# Shaping a minibinder for a ricin B lectin domain

A tryptophan, flanked in sequence by an aspartate and an arginine, sits in a loop of a ricin B lectin domain-containing protein from Streptomyces. That protein is our target, and the binder is a helical miniprotein of 66 residues. Every structure and binding effect described here is predicted by computer, and none is measured in a lab.

Target sequence: MAAVVAAAVFPTVTASPAAAQDSFKIKAFGRCVEVKDGSRQDGAPIQLYRCLDWDSQRFTFEDVGNGTVRIKTFAGKCLEVQDGSLLDGAPIVQGPCHDWRVDQEFAIVDLGNGEVGIENAGTLLWWTVEGRGIPAPIVQDPLDFHPGRFTLEY

Starting binder: NKNIHMIKQLMELLKDDKEAYKQLDEFKEKFKNAKNEEEYKAIYEEYRKVLPKIKKKIKKKRREKR

Predicted structure:
Amino acid sequence: MAAVVAAAVFPTVTASPAAAQDSFKIKAFGRCVEVKDGSRQDGAPIQLYRCLDWDSQRFTFEDVGNGTVRIKTFAGKCLEVQDGSLLDGAPIVQGPCHDWRVDQEFAIVDLGNGEVGIENAGTLLWWTVEGRGIPAPIVQDPLDFHPGRFTLEY
Amino acid sequence: NKNIHMIKQLMELLKDDKEAYKQLDEFKEKFKNAKNEEEYKAIYEEYRKVLPKIKKKIKKKRREKR
């Protein structure tokens, strides 16, 4: 009887649904959302930058169970609005995850053509890209004036 | 406490809606008096139940400014 040693360490990465579905990039204008400078610190903002194979450009969803998600960063933190602000232009930042923070909950809303809007559940404002630079901050604004249209790439 | 800060901002937007303002003030005080994460979580779960009505009122206020 022949013993077969299976060393299938890597063969399922591209074919494995779990690895491909666990994290994603958030894209706009051919660029990728990232945690600025790969920071693992509370308060670090997210921004649009050129797409790279960096962990800081990958995110996961945690389902909250009421039609919203928490958006987890590579550092194990949750996206939120800086200082819980309801102001237009307030930055989206990472902070410690809390399952009692309404500004860490986001609705992912189908906008058509494979694009989504991202609405903060606490402020009812939507992600948008501020300015034309590289990098460009991700901030919140009313949907009507500055609609952020993003794609999710698993 | 960021929930308190956010509730204060919502209260200002809804200051002319006496019922909503009072309800938000009650949640603000509950969060203010919470002593640990488990108490915050319980208050948060109550707050989530009223949020749909608050959200409708906020969205109406924002439409009236257009």

Each step makes one or more changes to the reference, meaning the best design so far.

1. What do Y44K and K55R do in the binder's third helix? Predicted affinity decreases. The changes trade an aromatic ring for a positive charge and one basic side chain for another. Neither the starting design nor this variant settles into a reliable pose on the target, so contacts cannot explain the result.

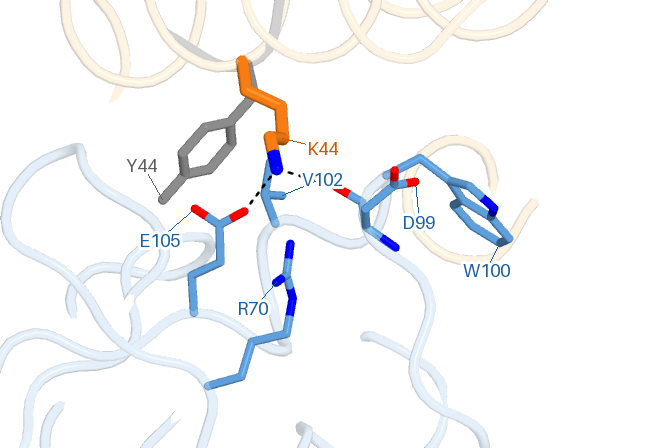
Y44K near target Asp99, Trp100 and Glu105, with the old binder overlaid on the new pose; in close-ups, old side chains are gray, new ones orange and target residues blue. These views use one predicted model apiece and draw its polar contacts as dashes; a bond that most other predictions lack is treated as absent in the text.

2. How do Q9R and L10V fare in the first helix? The pair is predicted to be harmful. It adds a charge and shortens the neighboring hydrophobic side chain, and the binder's placement stays too uncertain to say why that matters.

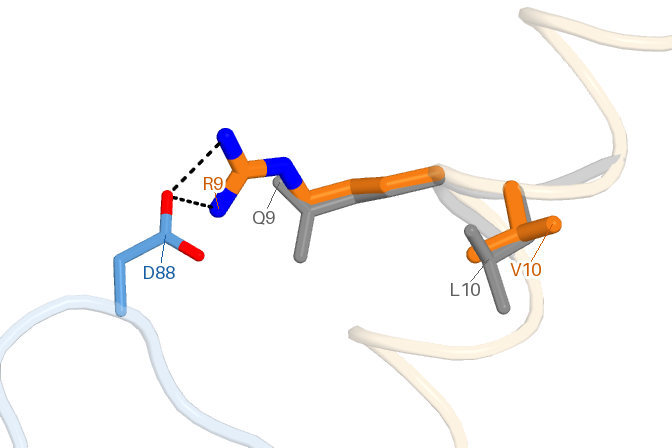
Q9R and L10V with target Asp88, the old binder overlaid on the new pose.

3. What about Q9M, E37M, Y44W and K59M together? Predicted affinity falls. Methionines replace polar or charged residues and the ring at 44 grows, but the added hydrophobic surface yields no dependable pose.

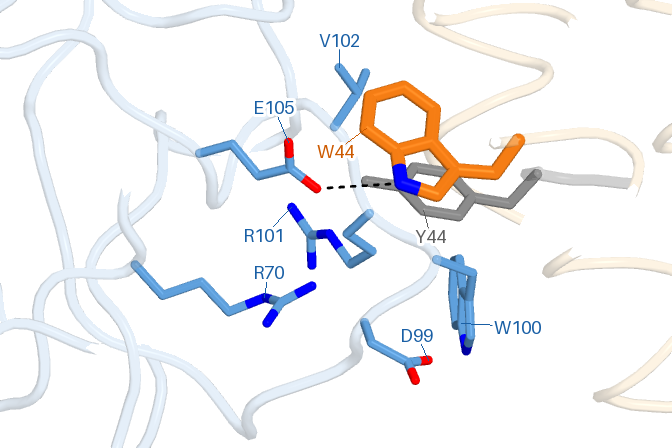
Y44W with target Arg70, Asp99, Trp100, Arg101, Val102 and Glu105.

4. What happens with Q9Y and Y44N? They are predicted to be harmful. The first helix gains a ring and the third exchanges one for a small amide, with no trustworthy contacts to interpret. The starting design remains the reference.

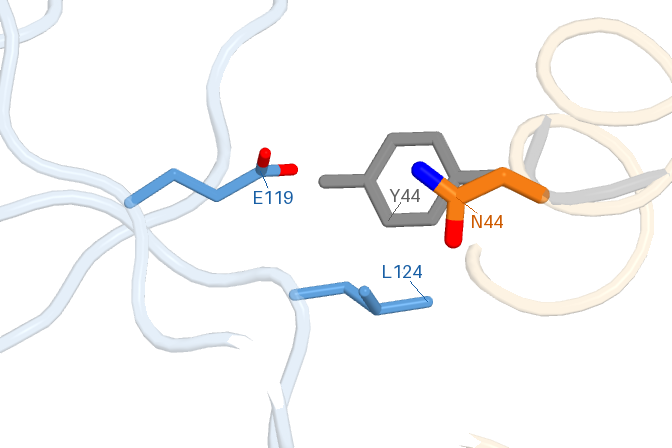
Y44N with target Glu119 and Leu124, the old binder overlaid on the new pose.

5. What is the effect of K2E, M6I, R48K and K55N? Predicted affinity increases, and a credible pose appears. In the first helix, Ile6 rests against target Gly84, Leu86, Asp103 and Gly122, while Glu2 lies against target Arg101 and the like-charged Asp83. In the third, Asn55 meets target Leu124, and Lys48 only grazes Val64, Asn66 and Glu105. A compact hydrophobic side chain plausibly fits well beside glycines, which leave backbone exposed, but no change can be credited alone. All four enter the reference.

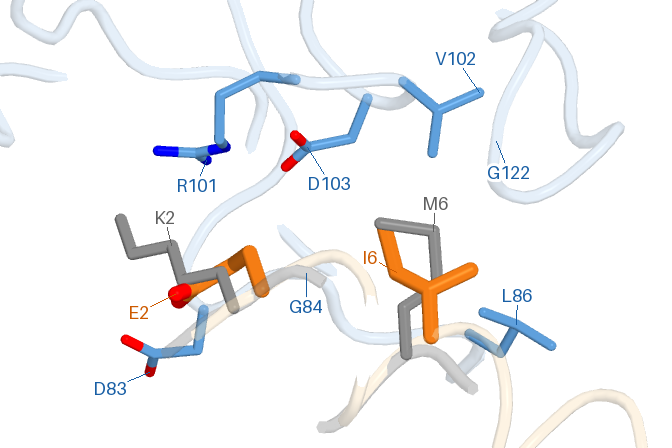
M6I and K2E with target Asp83, Gly84, Leu86, Arg101, Asp103 and Gly122.

6. Where do E2D and Y44H lead? To a decrease in predicted affinity, with the pose no longer reliable. In the reference, binder Tyr44 lies along the target loop from Asp99 to Val102 and hydrogen bonds to Glu105. Histidine may not span the same distance, and Asp2 is shorter than the glutamate that touched target Asp83 and Arg101. Either change could be responsible.

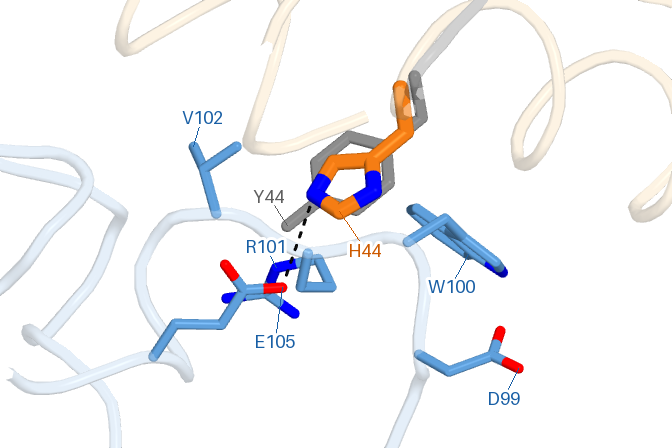
Y44H with target Asp99, Trp100, Arg101, Val102 and Glu105.

7. Does K65R make a difference? It is predicted to be harmless, leaving affinity about the same. Near the end of the third helix, neither side chain keeps a lasting contact with the target, and the charge is conserved. The reference keeps its lysine.

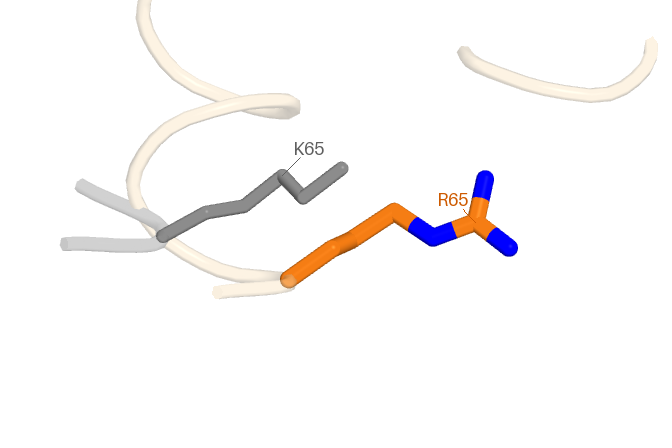
K65R, with no target residue close enough to draw.

8. How do E37D and N55R play out in the third helix? They are predicted to be helpful, and both are kept. Asn55 simply leaned on target Leu124, whereas Arg55 holds that contact and reaches Glu119 for a salt bridge. Glu37 hydrogen bonded to target Trp100 but sat close to the negative Asp99. The shorter Asp37 rests on the tryptophan without that bond or that repulsion. Better charge matching at either position could outweigh the packing lost elsewhere, including that of binder Ile6 on target Leu86.

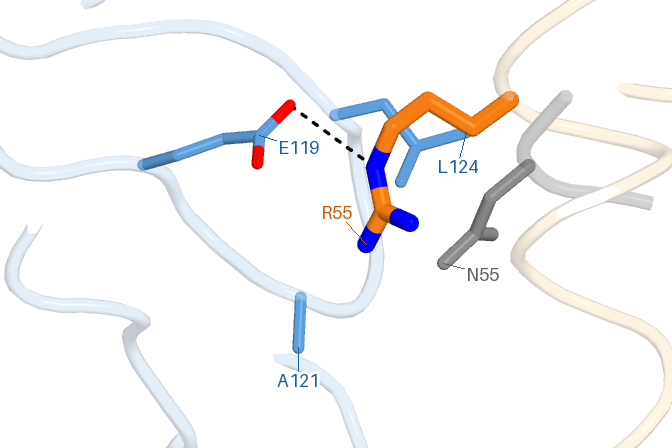
N55R with target Glu119, Ala121 and Leu124.

9. What does R66Q do at the binder's tail? Predicted affinity decreases. Arg66 lies against target Phe145, while the glutamine only brushes the stretch from Pro142 to Phe145. Binder Asp37 also leaves target Trp100. The lost packing may matter more than the salt bridges gained from binder Lys41 and Lys59 to target Asp99 and Glu119.

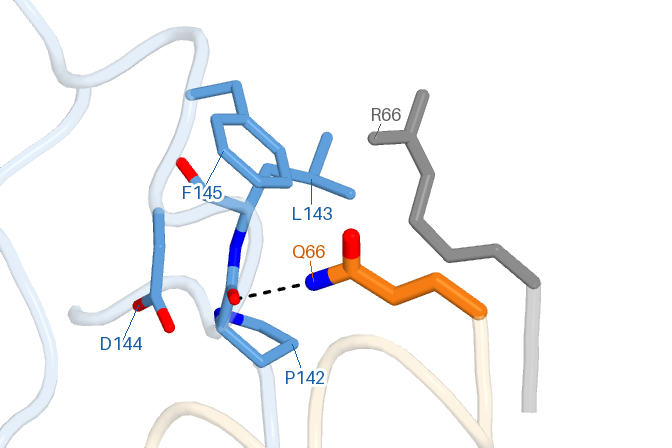
R66Q with target Pro142, Leu143, Asp144 and Phe145.

10. How does the design respond to Y47F? Predicted affinity drops sharply, and the pose becomes uncertain. Only a hydroxyl is removed, from a third-helix residue with no steady hold on the target, so the interface contacts do not explain this. The hydroxyl might support the binder's own fold.

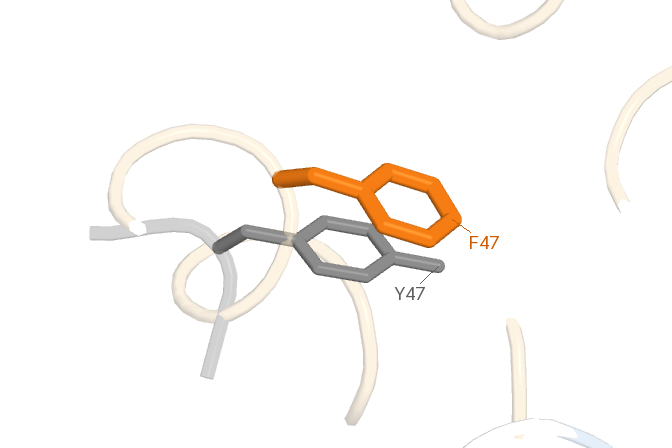
Y47F, with no target residue close enough to draw.

11. What does Y44K do on its own? It is predicted to be very harmful, leaving no reliable pose. Tyr44 covers target Trp100, Arg101 and Val102 and hydrogen bonds to Glu105. A lysine could pair with that glutamate, but this reference seems to depend on the ring's broad, rigid surface.

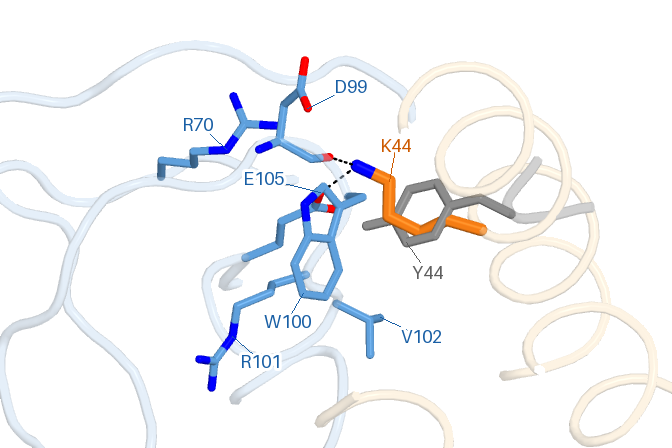
Y44K with target Arg70, Asp99, Trp100, Arg101, Val102 and Glu105.

12. What follows from I6V, Q9S, R62L and R66V? A large decrease in predicted affinity, again without a dependable pose. All four original residues touch the target: Ile6 at Gly84, Asp103 and Gly122, Gln9 at Gly84 through Leu86, Arg62 at Thr123 through Leu125 and Pro142, and Arg66 at Phe145. Gln9 and Arg62 also hydrogen bond to target backbone. Every replacement is shorter, so lost reach is a plausible cause, though the blame cannot be divided.

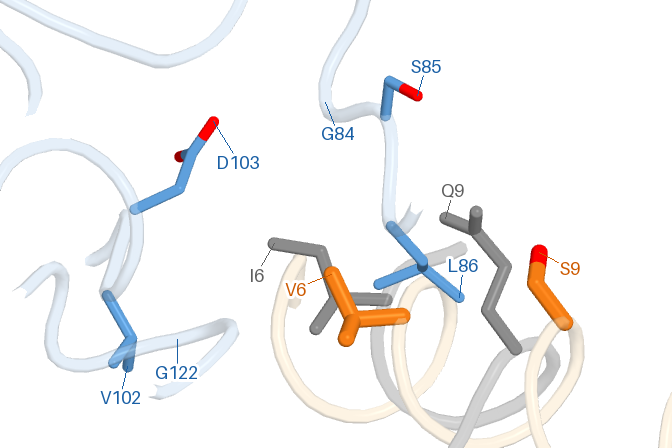
I6V and Q9S with target Gly84, Ser85, Leu86, Val102, Asp103 and Gly122.

13. And R62Q alone? Predicted affinity falls steeply, and the binder loses its defined placement. Arg62 hydrogen bonds to the backbone of target Thr123 and Leu124 while lying against Leu125 and Pro142. Glutamine can also donate hydrogen bonds, so polarity alone appears insufficient. The position probably needs arginine's length and charged, branching tip.

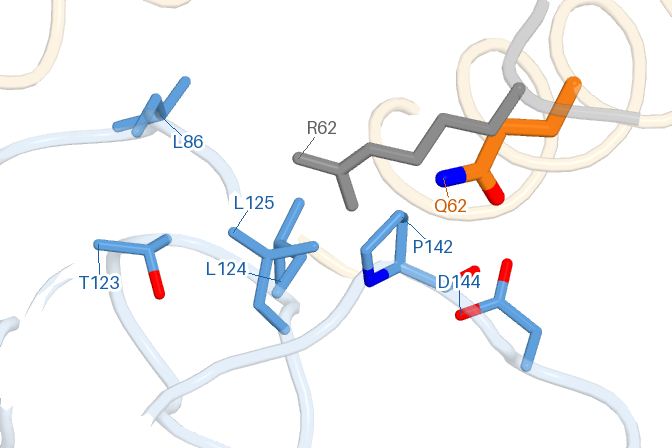
R62Q overlaid on the reference pose, with target Thr123, Leu124, Leu125, Pro142 and Asp144.

14. What comes of pairing Y40R with K65R? Predicted affinity increases, and both join the reference. Arg40 sits against target Trp100 as the tyrosine did, and a positive charge beside an aromatic ring can add a cation–π attraction. Binder Asp37 gains a hydrogen bond to that tryptophan and Asn3 and Ile6 reach target Val102, while binder Lys41 leaves Trp100 and His5 loses a bond to the backbone of target Asp83. Arg65 still makes no steady contact and was neutral in step 7, making Y40R the likelier contributor.

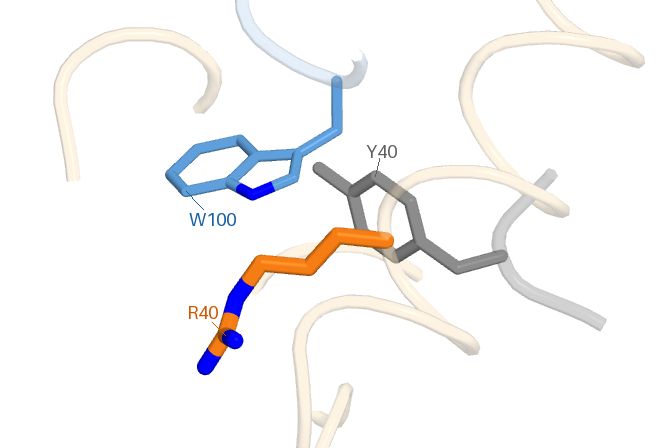
Y40R with target Trp100.

15. How does Y44K behave in this reference? It is predicted to be helpful, and it stays. Like the tyrosine, Lys44 lies against target Trp100, Val102 and Glu105. It turns the hydrogen bond with Glu105 into a salt bridge and adds a bond to the backbone of Asp99, apparently enough to offset the nearby positive charge of target Arg70. The same change was very harmful in step 11, and only Y40R and K65R separate the two backgrounds. Perhaps Arg40 secures the tryptophan loop well enough to make the ring at 44 dispensable.

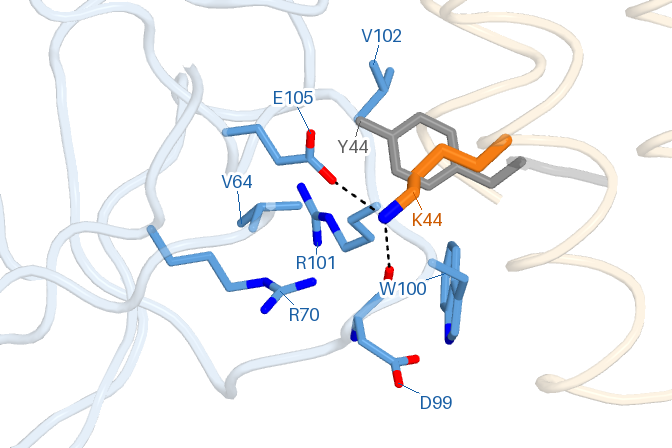
Y44K with target Arg70, Asp99, Trp100, Val102 and Glu105.

16. What do E2I and R66Q do at opposite ends of the binder? Together they raise predicted affinity and are carried forward. Glu2 had formed a salt bridge with target Arg101. Ile2 gives that up but nestles against Asp83, Gly84 and Arg101, and an uncharged side chain may suit this patch of mixed charges. Gln66 now keeps the contact with target Phe145, unlike in step 9, and binder Arg62 gains a salt bridge to target Asp144. R66Q was harmful alone, so it may be helping in this new setting or merely riding along.

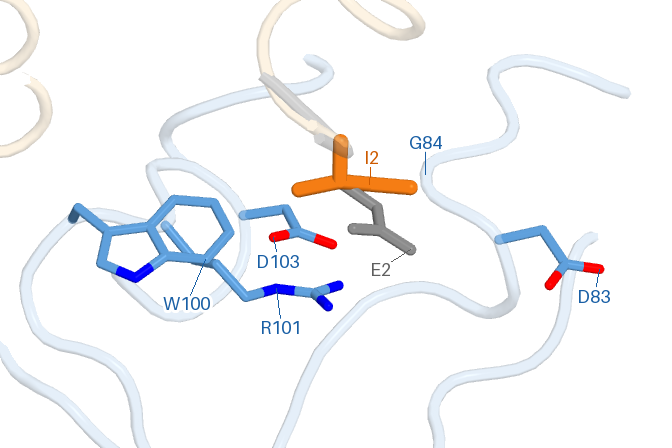
E2I with target Asp83, Gly84, Trp100, Arg101 and Asp103.

17. What is the result of L10H and K41A? The pair is predicted to be very harmful. His10 keeps the leucine's contact with target Leu86 and adds Thr123, but puts a polar ring against a hydrophobic partner. Ala41 still touches target Asp99 and Trp100, yet cannot form the lysine's salt bridge with Asp99. Binder Ile6 and Gln9 also lose some packing, and Arg62 loses its bridge to target Asp144. Either change could drive the decrease.

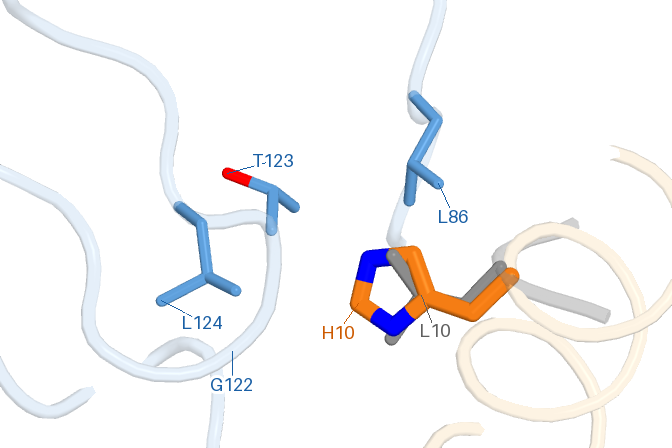
L10H with target Leu86, Gly122, Thr123 and Leu124.

The design from step 16 is the best overall, with a confidently modelled interface and much higher predicted affinity than the start.

Final binder: NINIHIIKQLMELLKDDKEAYKQLDEFKEKFKNAKNDEERKAIKEEYKKVLPKIRKKIKKKRRERQ

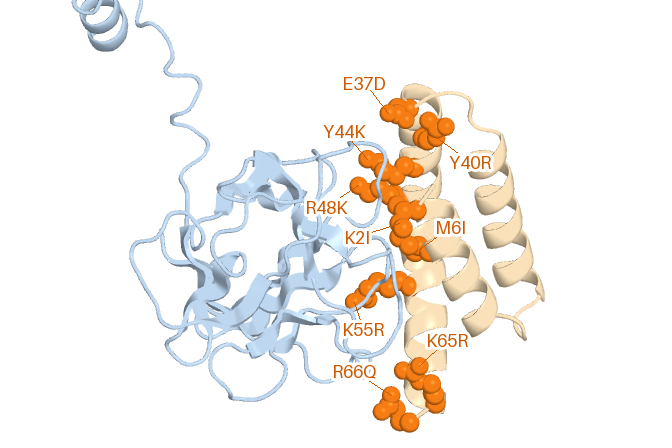
The final complex, with the target pale blue, the binder pale orange and side chains that differ from the start shown as orange spheres.

So what does this target want? The predictions favor a third helix that surrounds target Trp100 with Asp37, Arg40 and Lys41, and that offers long, positive side chains to the target's acids. Binder Lys41 pairs with Asp99, Lys44 and Lys48 with Glu105, Arg55 with Glu119, and Lys59 with Glu119 and Asp144. Arg62, which bonds to target backbone and pairs with Asp144, has the clearest support from a single change.

In the first helix, the predictions favor hydrophobic side chains at 2, 6 and 10, against the target surface around Gly84 and Leu86. Between them, the amides of Asn3 and Gln9 hydrogen bond to target backbone.

They argue against shortening Arg62, removing the hydroxyl of Tyr47, or giving up Leu10 and Lys41 together. Positions 44 and 66 depend on context: lysine at 44 is favored only with Arg40 and Arg65 in place, and glutamine at 66 only in the later design that also carries Ile2.